The target is an acyl-CoA thioesterase from Actinomycetes, an enzyme of the kind that cleaves acyl groups from coenzyme A. Its site for the binder is an exposed β-strand edge beside a patch of aromatic and aliphatic side chains.

The target sequence is: MTTPVYHYRHLVTFDETNLVGNVYFAHYLHWQGHCRERFLLDHAPGVLKAVQSGELALVTVSCAMDYYAESFGLDVIDVGMTLRGKGANRVEMDFQFCRDDVTVAIGRQTVACMRRDGDRTVPVSVPEELARAVEMFAP

The starting design, a 68-residue minibinder, is: MRPKPQRIVVDNDTGDVEMDLPEEDIPAHMAELGIEDWELEPAADPEFRRVYLDENGTAALMEALGIN

Here is the predicted structure of the unmutated complex.
Amino acid sequence: MTTPVYHYRHLVTFDETNLVGNVYFAHYLHWQGHCRERFLLDHAPGVLKAVQSGELALVTVSCAMDYYAESFGLDVIDVGMTLRGKGANRVEMDFQFCRDDVTVAIGRQTVACMRRDGDRTVPVSVPEELARAVEMFAP
Amino acid sequence: MRPKPQRIVVDNDTGDVEMDLPEEDIPAHMAELGIEDWELEPAADPEFRRVYLDENGTAALMEALGIN
Repeated sequence: MTTPVYHYRHLVTFDETNLVGNVYFAHYLHWQGHCRERFLLDHAPGVLKAVQSGELALVTVSCAMDYYAESFGLDVIDVGMTLRGKGANRVEMDFQFCRDDVTVAIGRQTVACMRRDGDRTVPVSVPEELARAVEMFAP
Repeated sequence: MRPKPQRIVVDNDTGDVEMDLPEEDIPAHMAELGIEDWELEPAADPEFRRVYLDENGTAALMEALGIN
């Protein structure tokens, strides 16, 4: 039985490489964010709406990358993501960045679910919609 | 080619940033990010150093990376 993986395909643009160079390392972290946003749109649209309205915040607690090979303009990067719960209010995302059959990098990101309470932000449990989506793509 | 770290970890709970970079590349990387202060430790690969940032440097890096 294989673990479902959420896929986001990214076409590397020239502004990410200054036309002729390799991809600047920070863009891989932007790609994590893109993948997260598309995942929410596809599998937790109510959570996305709550974030847009300010009712919920998904706060990035940590992120990480390990870089193995370079990427260049017009490469298509397949960003594969799996997710897991981490305690009551956090979700951890694992990323694999592939060009064709080659893994060029791996990454990780943890987000905390927070709600606005007056002037403060307080932790809340992972919303049910997101928890179900996480289970669908759990390793 | 633009140099890049072998590894980066940003931890908002501790306020720590770890970046594994060749030592000769560190000043240019930090200048590009607008970071003035850092500490170095050995990395697992002897060709690299692990860069640690204080709260100000961590905030500057997170802003540059678009992390919220």

Every statement about binding here comes from a prediction, and the structures, like the outcomes, are computed rather than measured.

The binder's first strand and the loop after it form backbone hydrogen bonds with target V61, C63, M65 and Y67. Its N-terminal loop lies across target N22 and E70, while its helices meet target Y24, F25, A26 and L29. All substitutions are in the binder, and each variant is made from, and compared with, the best design so far.

What does Q6→R + N12→L do, given that Q6 pairs its backbone with target Y67 and N12 hydrogen-bonds to the backbone of target T60 and V61? The variant is predicted to bind far better, and both substitutions are carried forward. Backbone pairing survives at both positions, and L12 rests against V61 without the bond to T60. Leucine may suit that nonpolar neighbor better than asparagine does, though either substitution could be responsible.

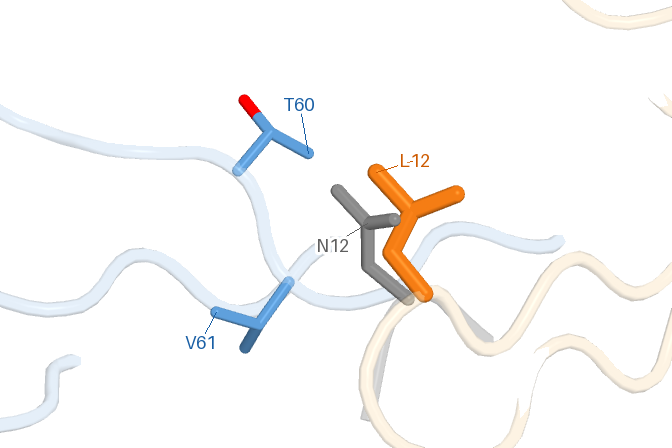
N12→L is shown beside target T60 and V61, with the old side chain gray, the new one orange and target residues blue. Throughout, dashed lines are the polar contacts of just the one model drawn; the text counts only contacts that most of the models share.

Binder L12 now lies against target V61, and binder L65 against target F25, A26 and L29, so how does L12→A + L65→K fare? It is expected to be a far weaker binder, and it cannot be placed reliably on the target. Shrinking one nonpolar side chain and putting a charge on the other probably undermines hydrophobic contact.

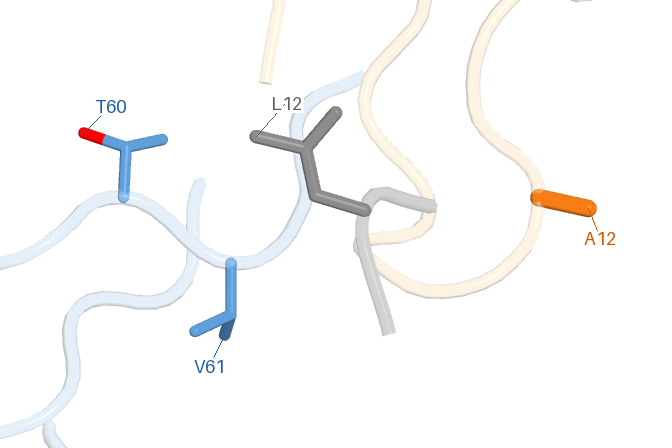
L12→A is overlaid on the earlier pose, near target T60 and V61.

What about R2→K + L65→Y, where R2 touches target N18 and Y24 and L65 covers that same hydrophobic patch? Predicted binding is far worse, with no dependable arrangement of the complex. Tyrosine may be too bulky or polar for the leucine's place, but the change at position 2 could also contribute.

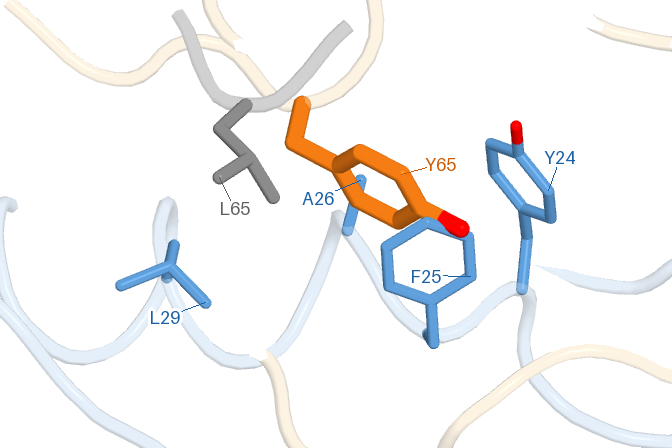
L65→Y is overlaid on the earlier pose, near target Y24, F25, A26 and L29.

How does R6→T + D11→L affect the first strand, where R6 pairs with target Y67 and D11 only grazes target V61 and S62? The pair is computed to be highly unfavorable. The binder's position becomes uncertain, so no contacts explain the result. Threonine generally suits strands, but that preference is evidently not enough in this combination.

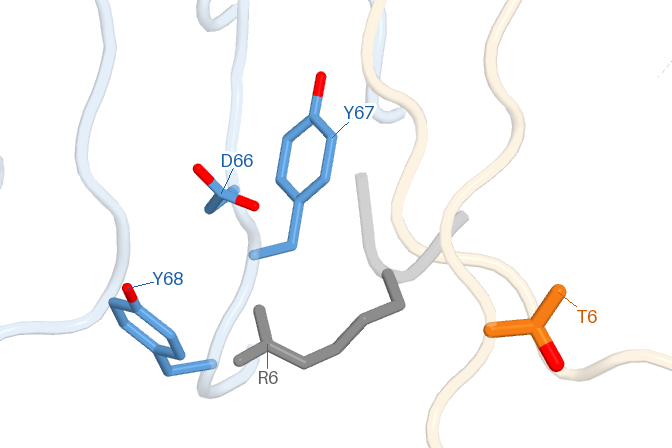
R6→T is overlaid on the earlier pose, near target D66, Y67 and Y68.

With binder K4 forming a salt bridge to target E70 and binder R6 paired with target Y67, what follows from K4→I + R6→I? This variant is predicted to bind far worse and finds no convincing placement. It removes two positive charges near target D66 and E70, which may matter, although the cost cannot be assigned to either one.

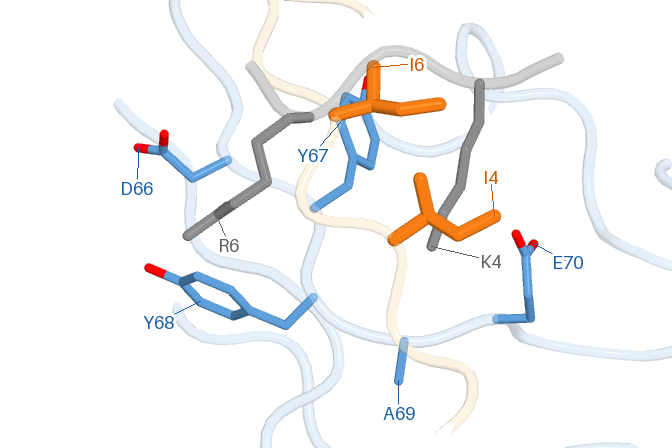
K4→I + R6→I is overlaid on the earlier pose, along target D66 through E70.

Does R6→I + E32→L help or hurt, with R6 on the strand opposite target Y67 and E32 leaning on target Y24? A much weaker binder is expected. I6 touches Y67 but lacks the backbone bond, while L32 still meets Y24. Binder H29 and L21 gain contact with target Y24 and F25, respectively, as binder R2 and P5 lose it. The added packing apparently fails to make up for disturbed strand pairing and a shifted N-terminal loop.

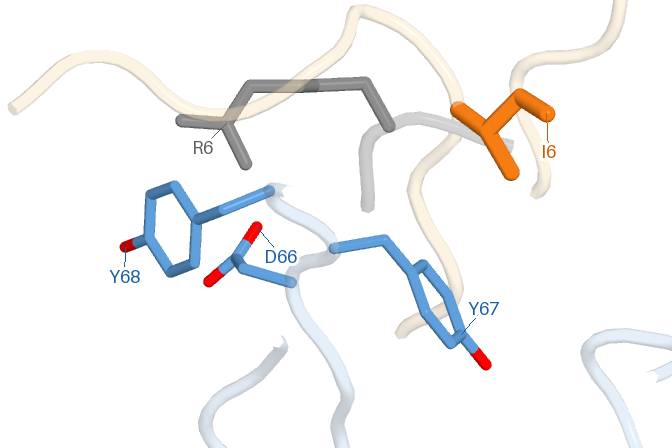
R6→I is shown with target D66, Y67 and Y68.

Binder R2 lies against target N18 and Y24, and binder V9 skims target C63 and A64, so what comes of R2→I + V9→A? The change is computed to be unfavorable. A9 settles against target A64, but I2 only brushes N18 and no longer reaches Y24. Losing arginine's long reach is a plausible cause.

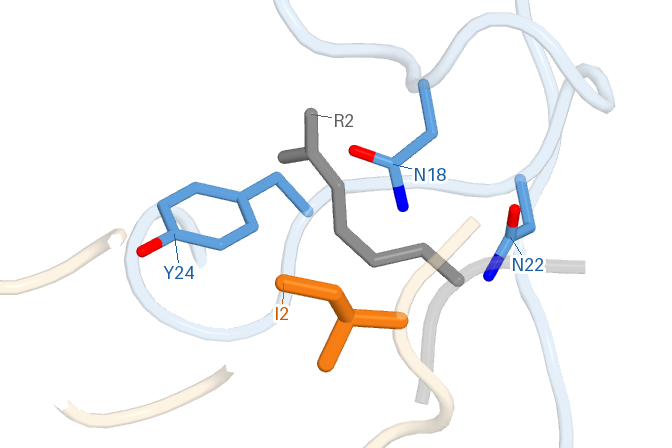
R2→I is shown with target N18, N22 and Y24.

What happens with M1→R + R6→M, when M1 sits against target V20, N22 and E70 and R6 pairs with target Y67? The variant is predicted to bind worse. M6 keeps the backbone bond and adds packing with target F25 and Y67, but R1 finds no stable partner. Binder R2 also lets go of target Y24, and binder K4 of target E70, suggesting that a loosened N-terminal loop outweighs contacts gained elsewhere.

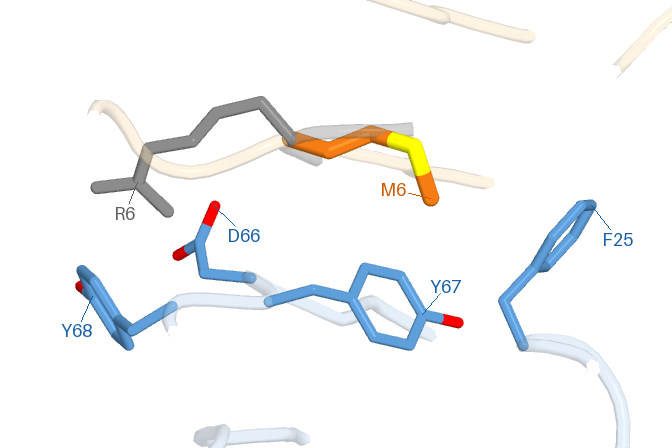
R6→M is shown with target F25, D66, Y67 and Y68.

How much difference does L12→M + E32→D make to the binder, whose L12 meets target V61 and whose E32 meets target Y24? Although both substitutions are conservative, the result is expected to be a far weaker binder. M12 keeps the contacts with V61, but D32 loses Y24, and binder K4 no longer packs against target E70. Aspartate may be too short, and flexible methionine may fit less snugly than leucine.

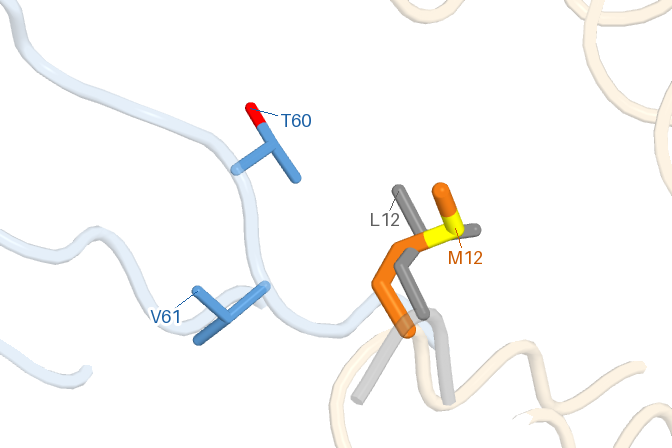
L12→M is shown with target T60 and V61.

Binder L12 touches target V61, while binder L61 has no lasting target contact, so what does L12→Y + L61→F bring? This aromatic pair is computed to be unfavorable. Y12 keeps the backbone bond and spreads over target T60, V61 and S62, and F61 reaches target F25. Further contacts appear elsewhere too, so the contacts do not explain the decline.

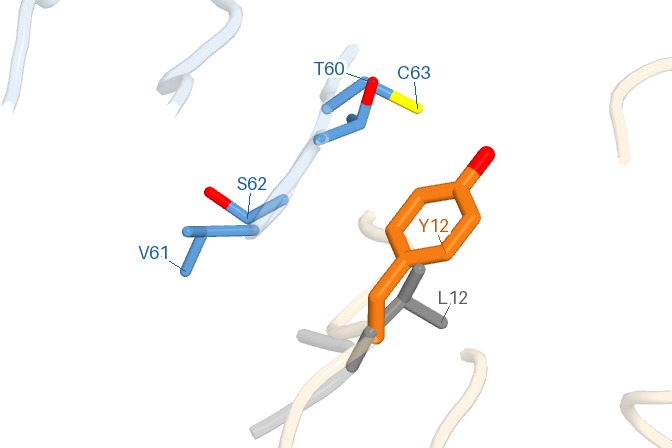
L12→Y is shown with target T60, V61, S62 and C63.

What is the effect of K4→I + E18→Y, which replaces the lysine bridging to target E70 and a second-strand glutamate with no regular target partner? The variant is predicted to bind far better and becomes the best design so far. I4 nestles against target Y67 and E70, while Y18 stays off the interface. Binder R6 gains a salt bridge to target D66, and the backbone of binder A64 bonds to target H30. Nonpolar packing may seat the loop better, but K4→I also appears in the earlier losing pair with R6→I, so the benefit may depend on R6 or come from Y18.

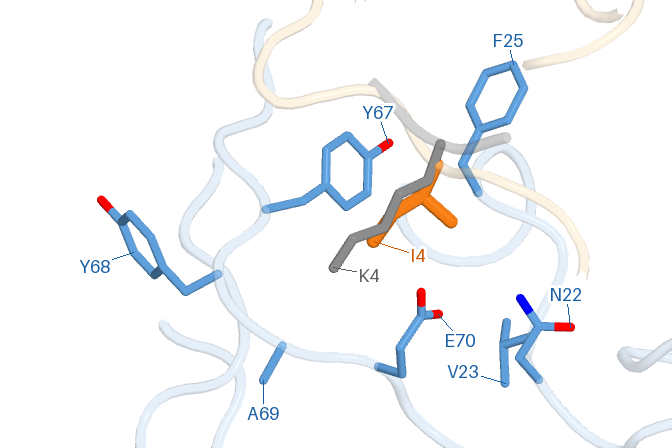
K4→I is shown with target N22, V23, F25 and Y67 through E70.

Where does L12→F + D13→N lead, given that L12 lies on target V61 and D13 forms a salt bridge with target R90? It leads to much worse predicted binding. F12 keeps the leucine's contacts and N13 also touches V61, but the salt bridge is gone. Neutral asparagine cannot supply that charge pairing, and the ring at position 12 may add a cost of its own.

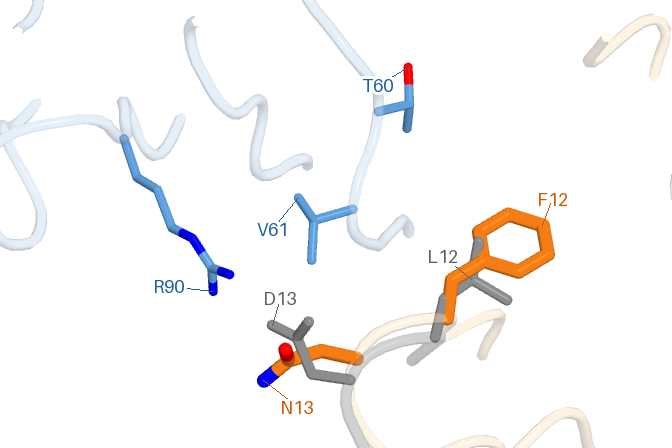
L12→F + D13→N is shown with target T60, V61 and R90.

In the binder's helices, E32 contacts target Y24 and A64 bonds through its backbone to target H30, so how does E32→G + A64→W turn out? It is computed to be strongly unfavorable, leaving no trustworthy model of the complex. Glycine removes a contacting side chain and tends to destabilize helices, while tryptophan may crowd the interface. Either could account for the loss.

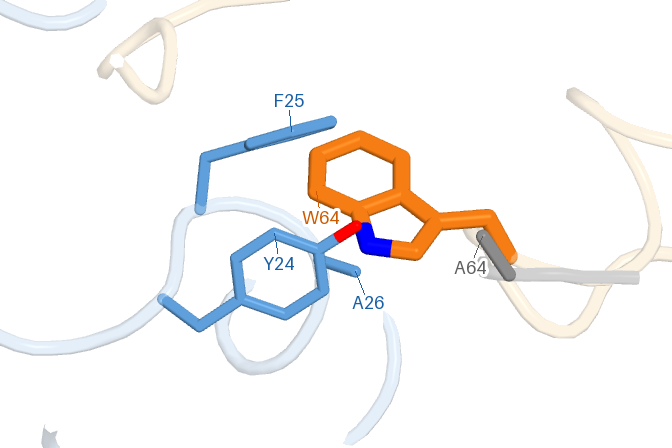
A64→W is overlaid on the earlier pose, near target Y24, F25 and A26.

What does I4→T + P5→L do to a loop in which I4 touches target Y67 and E70 and P5 touches target F25 and Y67? The variant is expected to be a weaker binder. T4 makes only glancing contact, L5 pairs its backbone with Y67, and binder R6 switches its salt bridge from target D66 to E70. Binder M1 and R2 lose their links to target N22. The segment seems to slip along the target, perhaps because proline's rigidity no longer holds it in place.

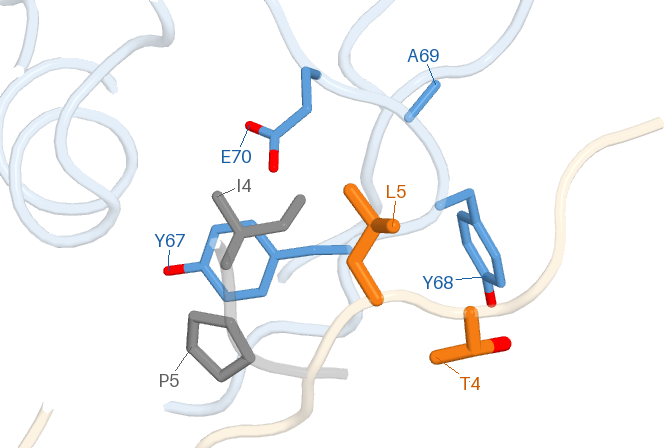
I4→T + P5→L is shown near target Y67 through E70, with the old binder overlaid on the new pose.

With binder I4 against target Y67 and E70, and binder L12 against target V61, is I4→R + L12→N a gain or a loss? It is predicted to bind far worse. R4 has no persistent partner, and binder M1 and R2 again lose their hold on target N22. N12 retains the backbone bond to V61 without the packing. This fits a preference for aliphatic side chains at these positions, though their effects are not separated.

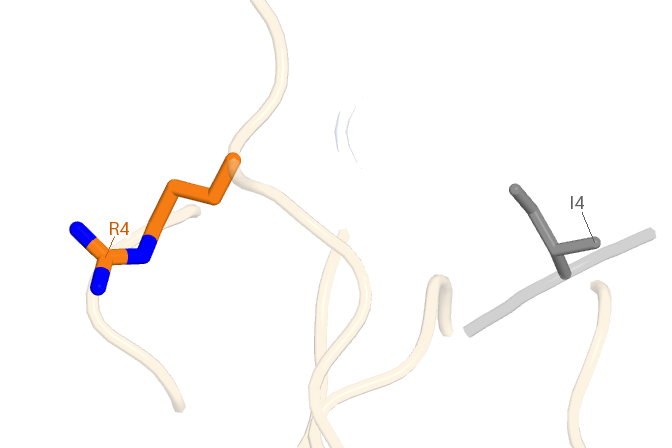
I4→R is shown with the old binder overlaid on the new pose and no target residue close enough to draw.

How does the design respond to R7→E + V10→M, where R7 forms a salt bridge with target D66 and V10 pairs with and rests on target C63? The expected result is a far weaker binder, with no well-defined position on the target. Glutamate would likely repel D66, and methionine may fit the paired strand less well than compact, β-branched valine.

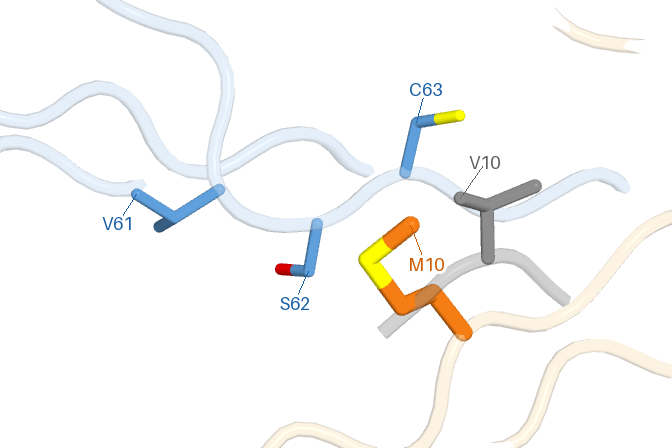
V10→M is overlaid on the earlier pose, near target V61, S62 and C63.

Binder L65 sits on target A26 and L29, and the binder's terminal N68 has no stable contact, so what results from L65→K + N68→L? The combination is computed to be very unfavorable, and the binder's placement is unresolved. Every variant replacing L65 has fared this way, which points to a need for leucine on this nonpolar patch, although each carries another substitution.

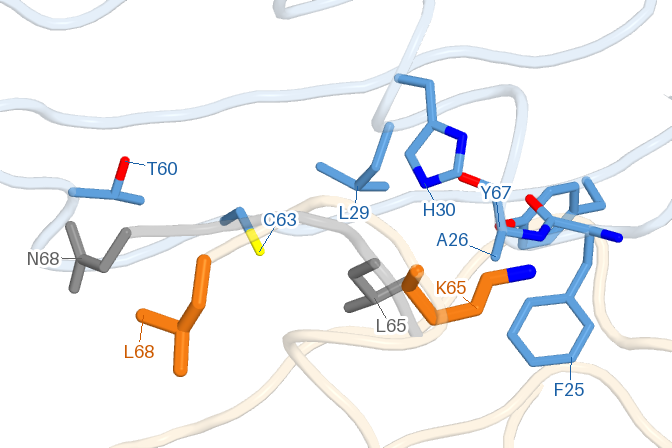
L65→K + N68→L is overlaid on the earlier pose, near target residues including F25, A26, L29 and H30.

What of V17→S + P22→A, which alters a second-strand residue and a loop residue, neither in sustained contact with the target? This variant is predicted to bind better, and both substitutions are kept. Neither new side chain engages the target, and binder M1 loses its contact with target E70, so the interface offers no explanation. An effect on the binder's own fold is possible.

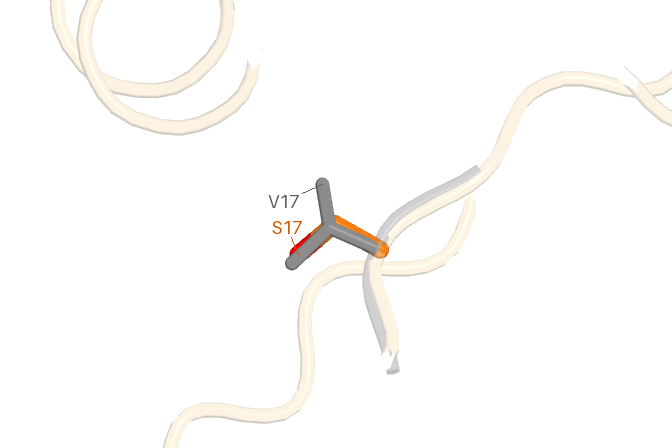
V17→S is shown with no target residue close enough to draw.

That variant is the best design overall. It carries K4→I + Q6→R + N12→L + V17→S + E18→Y + P22→A, has a confidently modelled interface, and is predicted to bind far better than the start.

Its sequence is: MRPIPRRIVVDLDTGDSYMDLAEEDIPAHMAELGIEDWELEPAADPEFRRVYLDENGTAALMEALGIN

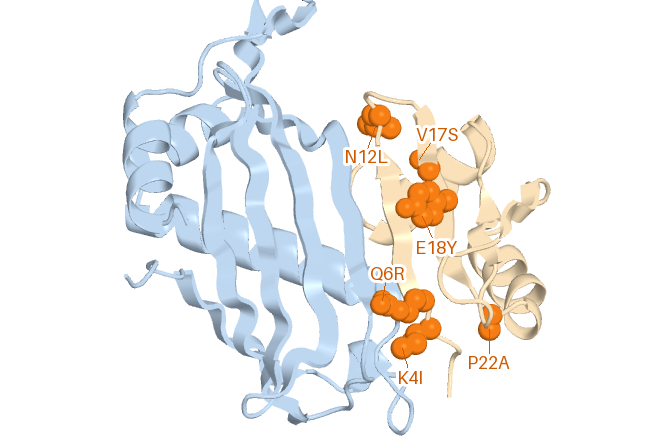
The whole final complex is shown with the target pale blue, the binder pale orange and the side chains that differ from the start as orange spheres.

For this target, the predictions favor a binder that extends the exposed sheet, with binder positions 6, 8, 10 and 12 paired to the backbone of target Y67, M65, C63 and V61. Along that edge they favor aliphatic binder side chains, namely I8, V10 and L12, flanked by complementary charges: binder R6 and R7 for target D66, and binder D13 for target R90. In the binder's N-terminal loop, they favor M1 and R2 near target N22, isoleucine at position 4 against target E70, and proline at position 5 against target F25 and Y67. From the helices, binder E32 should reach target Y24, and binder L65 should cover target A26 and L29.

Because the substitutions come in pairs, the advice for any single position is an inference. With that limit, the predictions argue against removing the binder's charges at 6, 7 or 13, loosening its N-terminal loop, shortening the side chain at 32, or placing lysine or tyrosine at 65. They also disfavor trading leucine at 12 for a smaller, polar, more flexible or aromatic residue, even one that touches more of the target.